# Trial by Trial: An Antibody Fv Against an ArsR-Type HTH Domain

The target is an HTH arsR-type domain-containing protein from an unclassified Candidatus Omnitrophota bacterium; the sequence shown may be one domain of it. The binder is an antibody Fv, with a heavy chain (VH) and a light chain (VL).

Target sequence: MTNQIYLIKTAFLKALAHPTRLQILEILCRGESSVGQFAQVLGVDQPTVSRHLGILKQGGVVAARQEGLSVLYKIQNEAMTEFLQKLTELLKRKLQVDQEILKGVEK

Starting design: VH: QVQLQQSGAELVKPGASVKLSCKASGYTSTNSYMHWVKQRPGQGLEWIGEIQLGSGLTNYNQIFEGKATLTVDKSSTTAYLQLSSLTSEDSAVYYCAREENPLFALGYWGQGTSVTVSS VL: DIVMTQSPSSLTVTAGEKVTMTCKSSQSLAWFNNRINLLTWYQQIPGQPPKLLIYWGSTRYSGVPDRFTGSGSGTDFTLTISSVQAEDLAVYYCQNNYLLPWTFGVGTKLELK

Computed backbone of the complex, before any changes:
């Protein structure tokens, strides 16, 4: 078939691969938000928030719309909520295995 | 402006089921969550669960699993709470409330629907 | 589940007095490196649905009078009304918004003499 699907998947994952961008997505999975609101919630300056939103938008993960004088961001695909939940489930299973391994070493 | 209009009062018999509705007007993001809250007469508030309006993804308070079922009609922006196997313990006012982002709080509330379970 | 404990269960005061009520959570509600607290206060006037007063532990919702102040962090939160008005007759609820289920406290009822 083609390597193009793996390049597309990789680009998508790279757009998500930052702690601030994951936090932005966690917020956006519950509704729309603006740069100023993200800055307030996350304690991150607006230029930094705007840069991360730009990366997510360029990756097709979020979209922007104008509401009066404000720009509001939203998740492009609501399946993102389930995706992030599954990611968390995988990490919980990994952490449980790591903890069991650590307990065995201590014995 | 977001407004939540809930369906009218219900008088039902024990063992029956009832389905309550909550229609949102105004702009509502598909990522937004509708919540349901129970209040028995003279009692406090109990969180029933939440549903994401676009996906229908639900999370329940475990004490309402098997009792409550949340659904949504995406085309009409109407959320539903179904209560099954009704008992006198289910007699209460049921509120829908829409979460306001990024407040992580219930900013918009419906007027409440009274359910009375009597023999 | 996070248990929310409110005290006192009721308060009777004279108009113009300062009132303080508390809310304790069984675990910390601090989020994003203690940046905000996912704790909400609601007011419920008799016969009405609840209304949002305070979010993030200390931020007043739009239209809420300055006499309402939310404070505290982590597990210990306080709602203060600096000068009680007649329209403040209500039950006040705190809510955990940190983890599902979003549990409520049992409420503090405010009455005027």
């Amino acid at each position: 078939m083609t390597n193009q699907i793996y390049l597309i998947k990789t680009a998508f994952l790279k757009a998500l691969a930052h702690p601030t961008r994951l936090q932005i997505l966690e917020i956006l999975c519950r509704g729309e938000s603006s740069v100023g609101q993200f800055a307030q919630v996350l304690g991150v300056d607006q230029p930094t928030v705007s840069r991360h939103l730009g990366i997510l938008k360029q990756g097709g993960v979020v979209a922007a719309r104008q509401e009066g004088l404000s720009v509001l961001y939203k998740i492009q695909n609501e399946a993102m909520t389930e995706f992030l939940q599954k990611l968390t489930e995988l990490l919980k299973r990994k952490l449980q295995v790591d903890q069991e391994i650590l307990k065995g070493v201590e014995k | 402006q977001v407004q939540l209009q809930q369906s009218g009062a219900e008088l039902v018999k024990p063992g029956a089921s009832v389905k309550l509705s909550c229609k949102a007007s105004g702009y509502t993001s598909t990522n937004s969550y509708m919540h349901w809250v129970k209040q028995r007469p003279g009692q406090g508030l109990e969180w029933i669960g939440e549903i994401q309006l676009g996906s229908g993804l639900t999370n329940y308070n475990q004490i309402f699993e098997g009792k409550a079922t949340l659904t949504v009609d995406k085309s009409s922006t109407t959320a539903y709470l179904q209560l099954s196997s009704l008992t006198s313990e289910d007699s209460a006012v049921y509120y829908c409330a829409r979460e306001e982002n990024p407040l992580f709080a219930l900013g918009y509330w419906g007027q409440g629907t009274s359910v009375t379970v009597s023999s | 589940d996070i248990v929310m404990t409110q005290s006192p269960s009721s308060l009777t005061v004279t108009a113009g007095e300062k009132v303080t009520m508390t809310c304790k959570s069984s675990q910390s509600l601090a989020w994003f490196n203690n940046r905000i607290n996912l704790l909400t206060w609601y007011q419920q006037i008799p016969g009405q649905p609840p209304k949002l007063l305070i979010y993030w532990g200390s931020t007043r919702y739009s239209g809420v009078p300055d006499r309402f102040t939310g404070s505290g962090s982590g597990t210990d939160f306080t709602l203060t009304i600096s000068s009680v008005q007649a329209e403040d007759l209500a039950v006040y609820y705190c809510q955990n918004n940190y983890l599902l289920p979003w549990t409520f406290g049992v409420g503090t009822k405010l009455e005027l003499k």

Every structure and every outcome here is computed by a structure prediction model; none has been tested at the bench. Residues are numbered sequentially along each chain.

The modelled site is mostly helical. Target Gln23 to Arg30 form one stretch, leading into a loop at Gly31, Glu32 and Ser33. Target Gln37 to Leu42 and Glu78 to Gln85 supply further helical surface, and Arg65 and Ile75 add strand residues. The site mixes charge (Glu26, Arg30, Glu32, Glu78, Glu82), grease (Ile27, Val41, Leu42) and exposed backbone around Cys29 to Glu32.

In the starting design, VH covers Arg30 and the loop. Glu50 and Glu99 form salt bridges with target Arg30, and the Asn101 side chain hydrogen-bonds to the backbone of target Ile27, Gly31 and Glu32. VL places Trp31, Phe32 and Trp56 against target Glu26, Gln40, Val41 and their neighbours. This design is the first parent.

## Trial 1

The swaps are glycine in place of VH Tyr33, glycine in place of VH Asn101, and leucine in place of VL Ile36. The result is a far poorer predicted binder, and the parent stays.

In the parent, Tyr33 lies against target Arg30, while Asn101 bonds to the loop backbone and rests on Arg30 and Gly31. VL Ile36 only grazes target Val41. The model cannot place the variant with confidence, so there are no new contacts to read. A likely factor is that glycine has no side chain with which to replace either the aromatic ring or the polar group, though the three swaps cannot be separated.

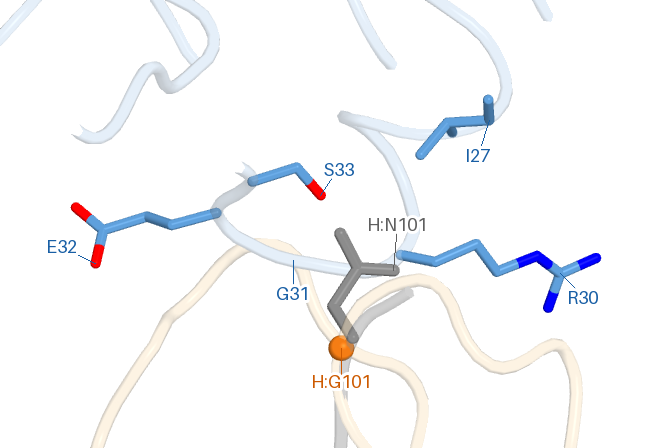
Glycine in place of VH Asn101, with the old side chain in gray, the new residue in orange and target Ile27, Arg30, Gly31, Glu32 and Ser33 in blue. Here and below, any dashes link polar atoms that lie close in one sampled model; the description keeps to bonds found in a majority of the models.

## Trial 2

Three swaps go in: lysine in place of VH Ser29, leucine in place of VH Gln52, and tyrosine in place of VL Trp102. Together they give a predicted loss, and the parent is kept.

Gln52 had hydrogen bonds to the backbone of target Cys29 and to target Thr81; Leu52 holds no steady contact. Lys29 merely brushes target Glu32, where Ser29 sat against it, and VH Tyr27 loses its contacts with target Glu32 and Arg65. There are gains too: VL Tyr102 hydrogen-bonds to target Arg30, and VL Trp31 to target Glu26. One probable reason for the loss is that leucine's side chain cannot hydrogen-bond as glutamine's does.

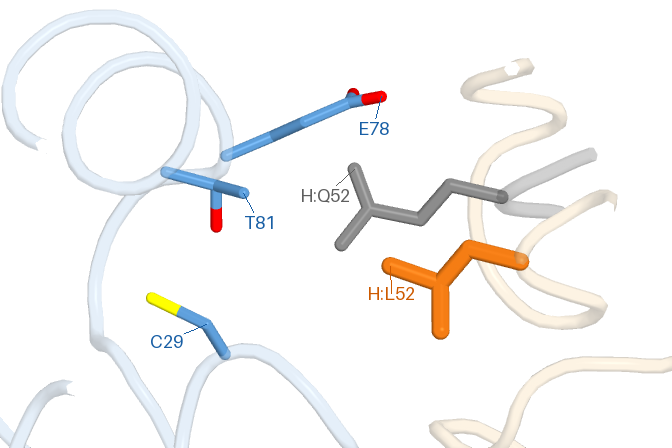
Leucine in place of VH Gln52, shown with target Cys29, Glu78 and Thr81.

## Trial 3

This trial combines serine in place of VH Asn31, arginine in place of VH Asn101, and tyrosine in place of VL Phe32. It is a far poorer predicted binder, so the parent does not change.

Asn31 had bonded to the backbone of target Leu28 and rested on target Ile75. Phe32 had filled a patch made by target Gln23, Val41 and Leu42. No confident placement emerges for the variant, which leaves the cause open. Arginine is longer than asparagine and positively charged, and it enters a spot beside target Arg30, so size and like charge may both count against it.

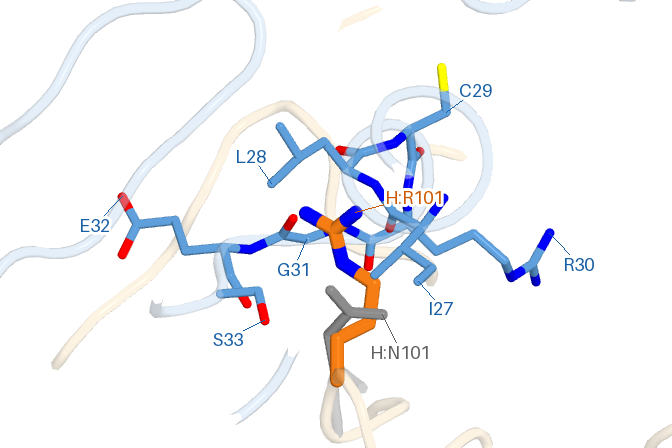
Arginine in place of VH Asn101, laid onto the earlier design's pose, near target Ile27, Leu28, Cys29, Arg30, Gly31, Glu32 and Ser33.

## Trial 4

Serine again takes the place of VH Asn31, now with phenylalanine in place of VL Leu99. The pair is a better predicted binder and becomes the parent.

The Ser31 side chain hydrogen-bonds to the backbone of target Leu28, as Asn31 did, and also to that of target Gly31, while still resting on target Ile75. VH Gln52 gains contact with target Glu78. VL residue 99 has no steady target contact before or after. Serine is small and still polar, which plausibly suits this tight stretch of backbone, but Phe99 may also contribute in ways the contacts do not show.

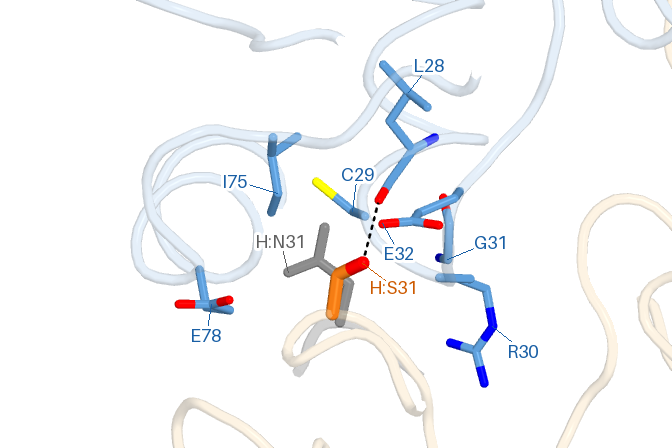
Serine in place of VH Asn31, with target Leu28, Cys29, Arg30, Gly31, Glu32, Ile75 and Glu78.

## Trial 5

Here leucine stands in place of VH Ser31 and aspartate in place of VH Glu99. The outcome is a large predicted loss, and the parent stands.

Leu31 gives up both backbone hydrogen bonds and the contact with target Ile75, lying instead against target Arg30, Gly31 and Glu78. Asp99 keeps the salt bridge with target Arg30 but no longer rests along it; aspartate is one carbon shorter than glutamate. VH Tyr27 also loses its hold on target Glu32 and Arg65. New contacts, such as VH Leu57 on target Gln85, do not make up for this. The nonpolar leucine cannot replace serine's hydrogen bonds, a likely part of the loss.

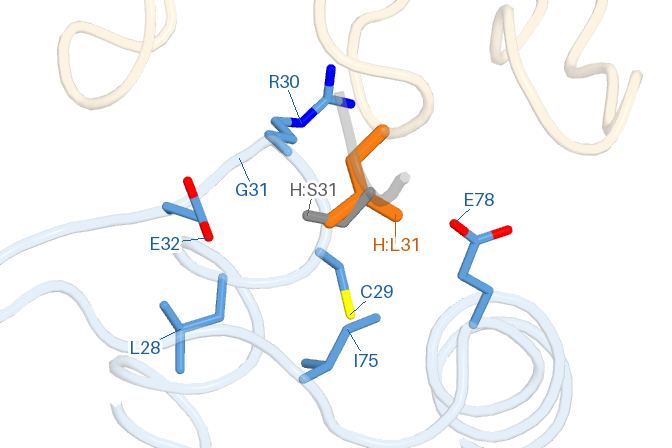
Leucine in place of VH Ser31, beside target Leu28, Cys29, Arg30, Gly31, Glu32, Ile75 and Glu78.

## Trial 6

Tryptophan in place of VH Tyr33 is paired with tyrosine in place of VH Phe104. This is a predicted gain, and both swaps are carried forward.

Trp33 still lies against target Arg30 and adds a side-chain hydrogen bond to the backbone of target Cys29. Tyr104 keeps its contact with target Arg30 but loses the one with target Ile27. Elsewhere, VL Trp31 now reaches target Ile27 and Val41, while VH Ser31 loses both of its backbone hydrogen bonds. The broader aromatic surface of tryptophan, with a polar group to spare, probably helps at position 33, although Tyr104 arrives with it.

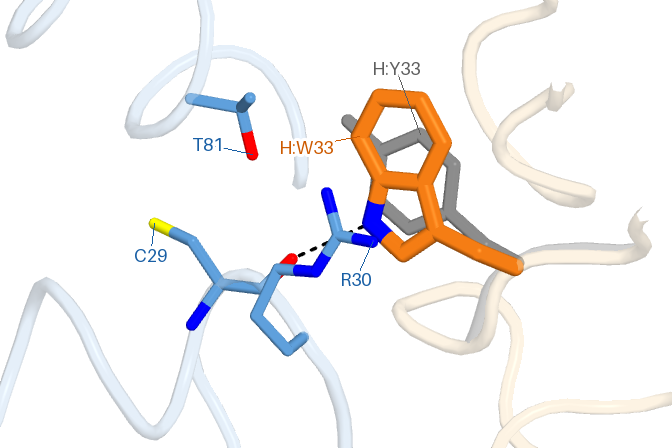
Tryptophan in place of VH Tyr33, shown with target Cys29, Arg30 and Thr81.

## Trial 7

The swaps are arginine in place of VH Tyr104, histidine in place of VL Asn37, and glutamine in place of VL Leu100. The combination is a better predicted binder and becomes the parent.

Tyr104 had rested on target Arg30; Arg104 instead forms a salt bridge with target Glu26. VL Trp31 gains a hydrogen bond to the same glutamate, VL Phe32 comes to lie against it, and the VL Asn33 side chain bonds to the backbone of target Val41. His37 has no steady contact and Gln100 only skims target Arg30. Opposite charges meeting at target Glu26 offer the simplest explanation, without ruling out help from the VL swaps.

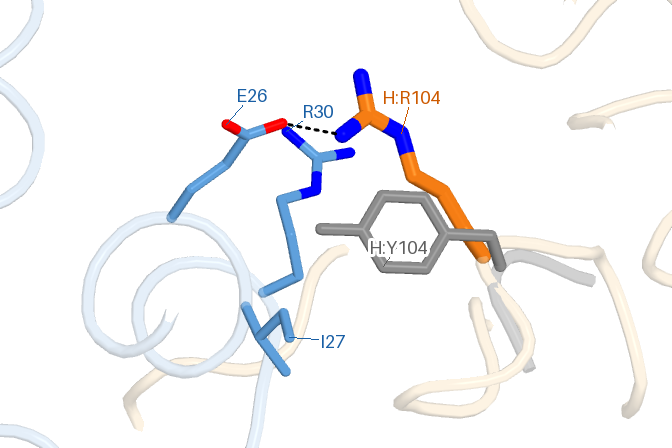
Arginine in place of VH Tyr104, with target Glu26, Ile27 and Arg30.

## Trial 8

Leucine replaces VH Gly54 and tryptophan replaces VH Leu57. The result is a poorer predicted binder; the parent remains.

Trp57 rests on target Glu82 and Gln85 and hydrogen-bonds to Gln85, but it leaves target Thr81, which Leu57 had covered along with Glu82. Leu54 touches target Glu78 as faintly as Gly54 did, and VH Gln52 loses its contact with that glutamate. A larger side chain at position 57 appears to trade contacts rather than add them, and the listed changes do not fully explain the loss.

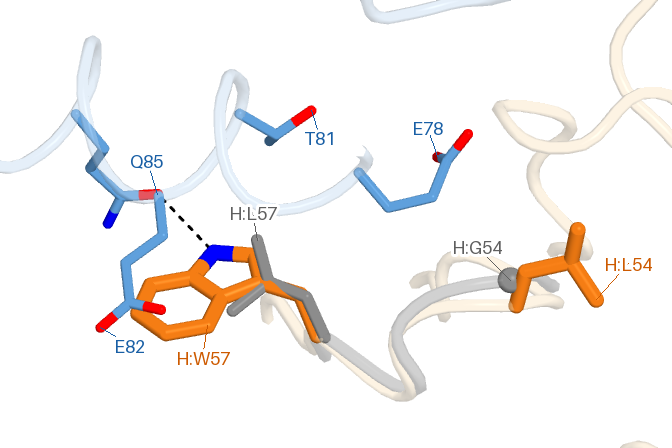
Tryptophan in place of VH Leu57 and leucine in place of VH Gly54, near target Glu78, Thr81, Glu82 and Gln85.

## Trial 9

Two aromatic swaps are made: tyrosine in place of VH Trp33 and tyrosine in place of VL Trp31. They bring a predicted loss, and the parent is retained.

Tyr33 still lies against target Arg30 but lacks the hydrogen bond to the backbone of target Cys29 and the contact with target Thr81. VL Tyr31 keeps its hydrogen bond to target Glu26 while losing target Ile27 and Val41. VH Ser31 regains a bond to the backbone of target Gly31, yet VH Arg104 now sits near target Arg30, a like charge. Tyrosine's smaller aromatic surface is a reasonable explanation at both positions, though their shares cannot be divided.

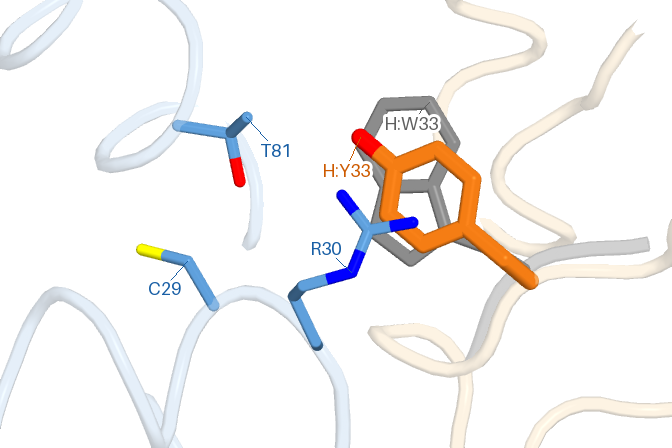
Tyrosine in place of VH Trp33, shown with target Cys29, Arg30 and Thr81.

## Trial 10

Tyrosine goes in place of VH Ser29 and arginine in place of VH Pro102. Predicted binding is about level with the parent, which is therefore kept.

Tyr29 rests on target Glu32, just as Ser29 did. Pro102 had lain against target Gln37 and Val41; Arg102 leaves Val41, touches Ser33 and Gln37, hydrogen-bonds to Gln37, and pairs backbone to backbone with target Arg30. VH Thr30 gains contacts with target Glu32 as VH Tyr27 loses its own there and at target Arg65. Gains and losses seem to offset each other.

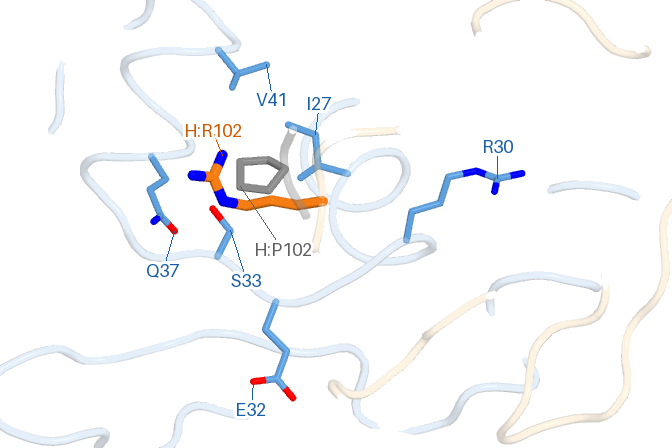
Arginine in place of VH Pro102, with target Ile27, Arg30, Glu32, Ser33, Gln37 and Val41.

## Trial 11

Glycine is tried again in place of VH Asn101, this time with tyrosine in place of VL Arg35. It is a poorer predicted binder than the parent, which stays.

This variant can be placed, so the change is visible. Asn101's hydrogen bonds to the backbone of target Ile27, Gly31 and Glu32 disappear, and Gly101 only brushes Arg30 and Gly31. VL Arg35 was already in slight contact with target Gln40 and Gly43; Tyr35 has no steady contact. Losing the polar side chain at 101 is the most visible cost, and a likely reason for the result.

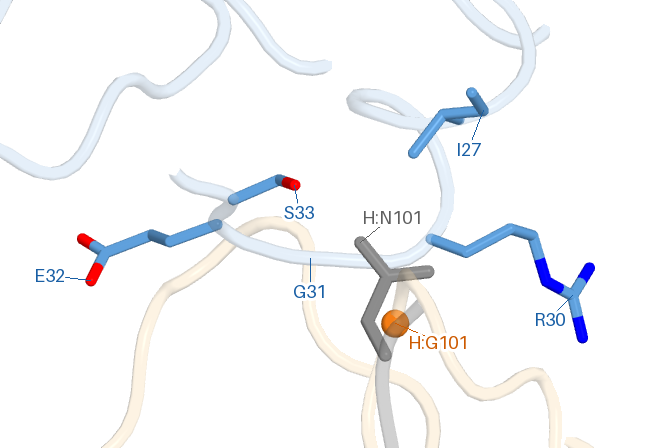
Glycine in place of VH Asn101, near target Ile27, Arg30, Gly31, Glu32 and Ser33.

## Trial 12

Histidine takes the place of VH Asn101, and tyrosine that of VL Trp31. The pair gives a predicted loss, leaving the parent in place.

His101 is polar and keeps side-chain bonds to the backbone of target Gly31 and Glu32, adding one to target Ser33, but it loses the one to Ile27's backbone and rests on that residue instead. VL Tyr31 holds its bond to target Glu26 yet no longer covers target Ile27 or Val41. VH Tyr27 and Thr30 also lose contacts at target Glu32, Arg65 and Glu78. Tyrosine's smaller aromatic surface may account for part of this; the effect of histidine is unresolved.

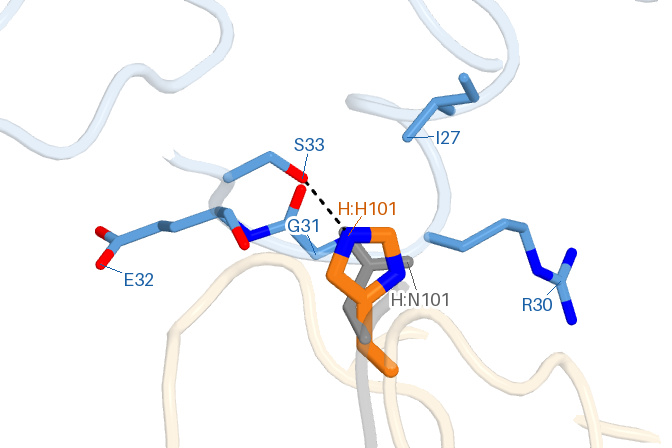
Histidine in place of VH Asn101, with target Ile27, Arg30, Gly31, Glu32 and Ser33.

## Trial 13

The swaps are glutamate in place of VH Trp33, glycine in place of VL Phe32, and leucine in place of VL Trp56. This is a far poorer predicted binder, and the parent holds.

Three aromatic side chains go at once. Trp33 had served target Cys29, Arg30 and Thr81; Phe32 had covered target Gln23, Glu26, Ile27, Val41 and Leu42; Trp56 had lain on target Gln40 and Val41. The model gives no trustworthy placement for the variant. The combined loss of aromatic surface is a fair inference, but no single swap can be blamed.

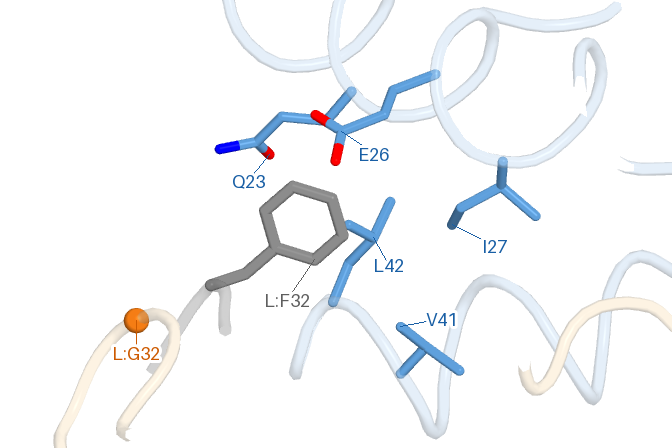
Glycine in place of VL Phe32, laid onto the earlier design's pose, with target Gln23, Glu26, Ile27, Val41 and Leu42.

## Trial 14

Tryptophan is placed at VH Ser31 and glutamine at VH Trp33. The result is a poorer predicted binder, and the parent is unchanged.

Trp31 keeps contact with target Ile75 and extends to target Asn77 and Glu78. Gln33 rests on target Arg30 but loses the bond to the backbone of target Cys29 and the contact with Thr81. VH Tyr27 and Ser29 come away from target Glu32, and VH Arg104 shifts close to the like-charged Arg30. Moving the large aromatic group from 33 to 31 does not preserve its value, perhaps because glutamine offers no aromatic surface over Arg30.

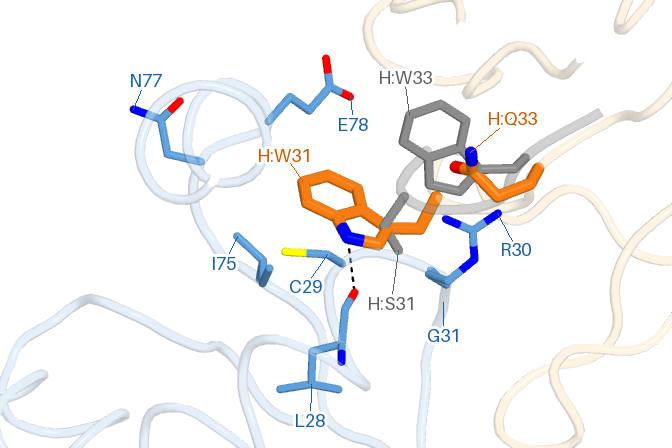
Tryptophan in place of VH Ser31 and glutamine in place of VH Trp33, near target Leu28, Cys29, Arg30, Gly31, Ile75, Asn77 and Glu78.

## Trial 15

Glycine replaces VH Glu50 and glutamine replaces VH Arg104. A large predicted loss follows, and the parent is kept.

Glu50's salt bridge with target Arg30 and Arg104's with target Glu26 both vanish, and neither new residue makes steady contact. VH Trp33 and Glu99 also stop resting on target Arg30. VH Gln52, Asn101 and Pro102 pick up some new contacts, without rescuing the design. Removing two charged partners is the probable cause, though the trial does not show which matters more.

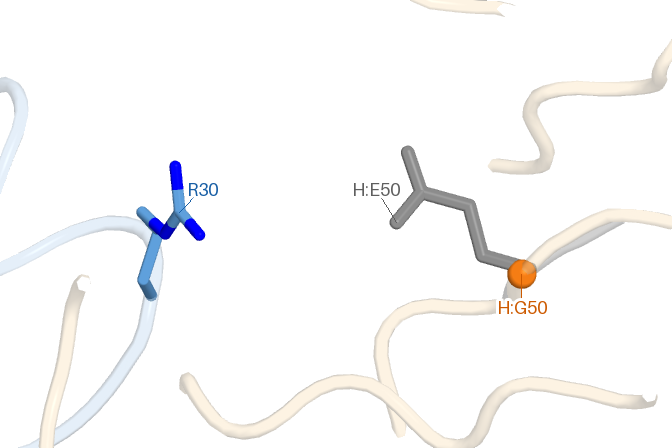
Glycine in place of VH Glu50, beside target Arg30.

## The final design

The best design is the parent set in Trial 7. Relative to the start, it carries VH Ser31, Trp33 and Arg104 and VL His37, Phe99 and Gln100. It is a far better predicted binder than the starting design, and its modelled interface is confident.

Final design: VH: QVQLQQSGAELVKPGASVKLSCKASGYTSTSSWMHWVKQRPGQGLEWIGEIQLGSGLTNYNQIFEGKATLTVDKSSTTAYLQLSSLTSEDSAVYYCAREENPLRALGYWGQGTSVTVSS VL: DIVMTQSPSSLTVTAGEKVTMTCKSSQSLAWFNNRIHLLTWYQQIPGQPPKLLIYWGSTRYSGVPDRFTGSGSGTDFTLTISSVQAEDLAVYYCQNNYFQPWTFGVGTKLELK

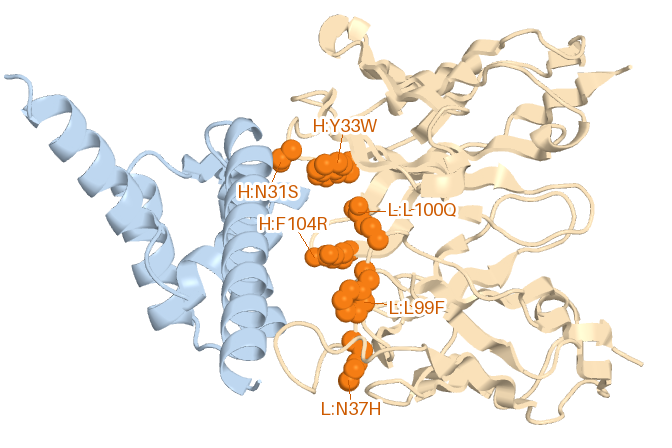
The whole final complex, with the target in pale blue, the binder in pale orange and the side chains that differ from the start as orange spheres.

## What this target wants from a binder

The predictions favor acidic side chains around target Arg30. VH Glu50 and Glu99 both pair with it, and each trial that changes one is much poorer, though always alongside another swap. Target Glu26 calls for the opposite charge, which VH Arg104 supplies.

At VH 33, the predictions favor tryptophan, which covers target Arg30 and reaches Cys29's backbone; designs with tyrosine, glutamine, glutamate or glycine there all fare worse than those with tryptophan or, in glycine's case, than the tyrosine it replaced. At VH 31, small, polar serine appears in the gains, while leucine and tryptophan appear in losses. VH Asn101 looks best left alone: glycine, arginine and histidine all come with losses, although never as lone swaps. VH Gln52 is also worth keeping for its hydrogen bonds to Cys29's backbone and Thr81.

On VL, broad aromatics suit the patch around target Ile27 and Val41. Trp31 outperforms tyrosine in two mixed trials, and Phe32 and Trp56 are best kept, with less certainty about each alone. VH 29 and 102 look more tolerant, since tyrosine and arginine there leave the prediction level.

What to avoid, on this evidence, is stripping away charged partners, placing positive charge beside target Arg30, or trading polar side chains that reach the loop backbone for glycine or grease.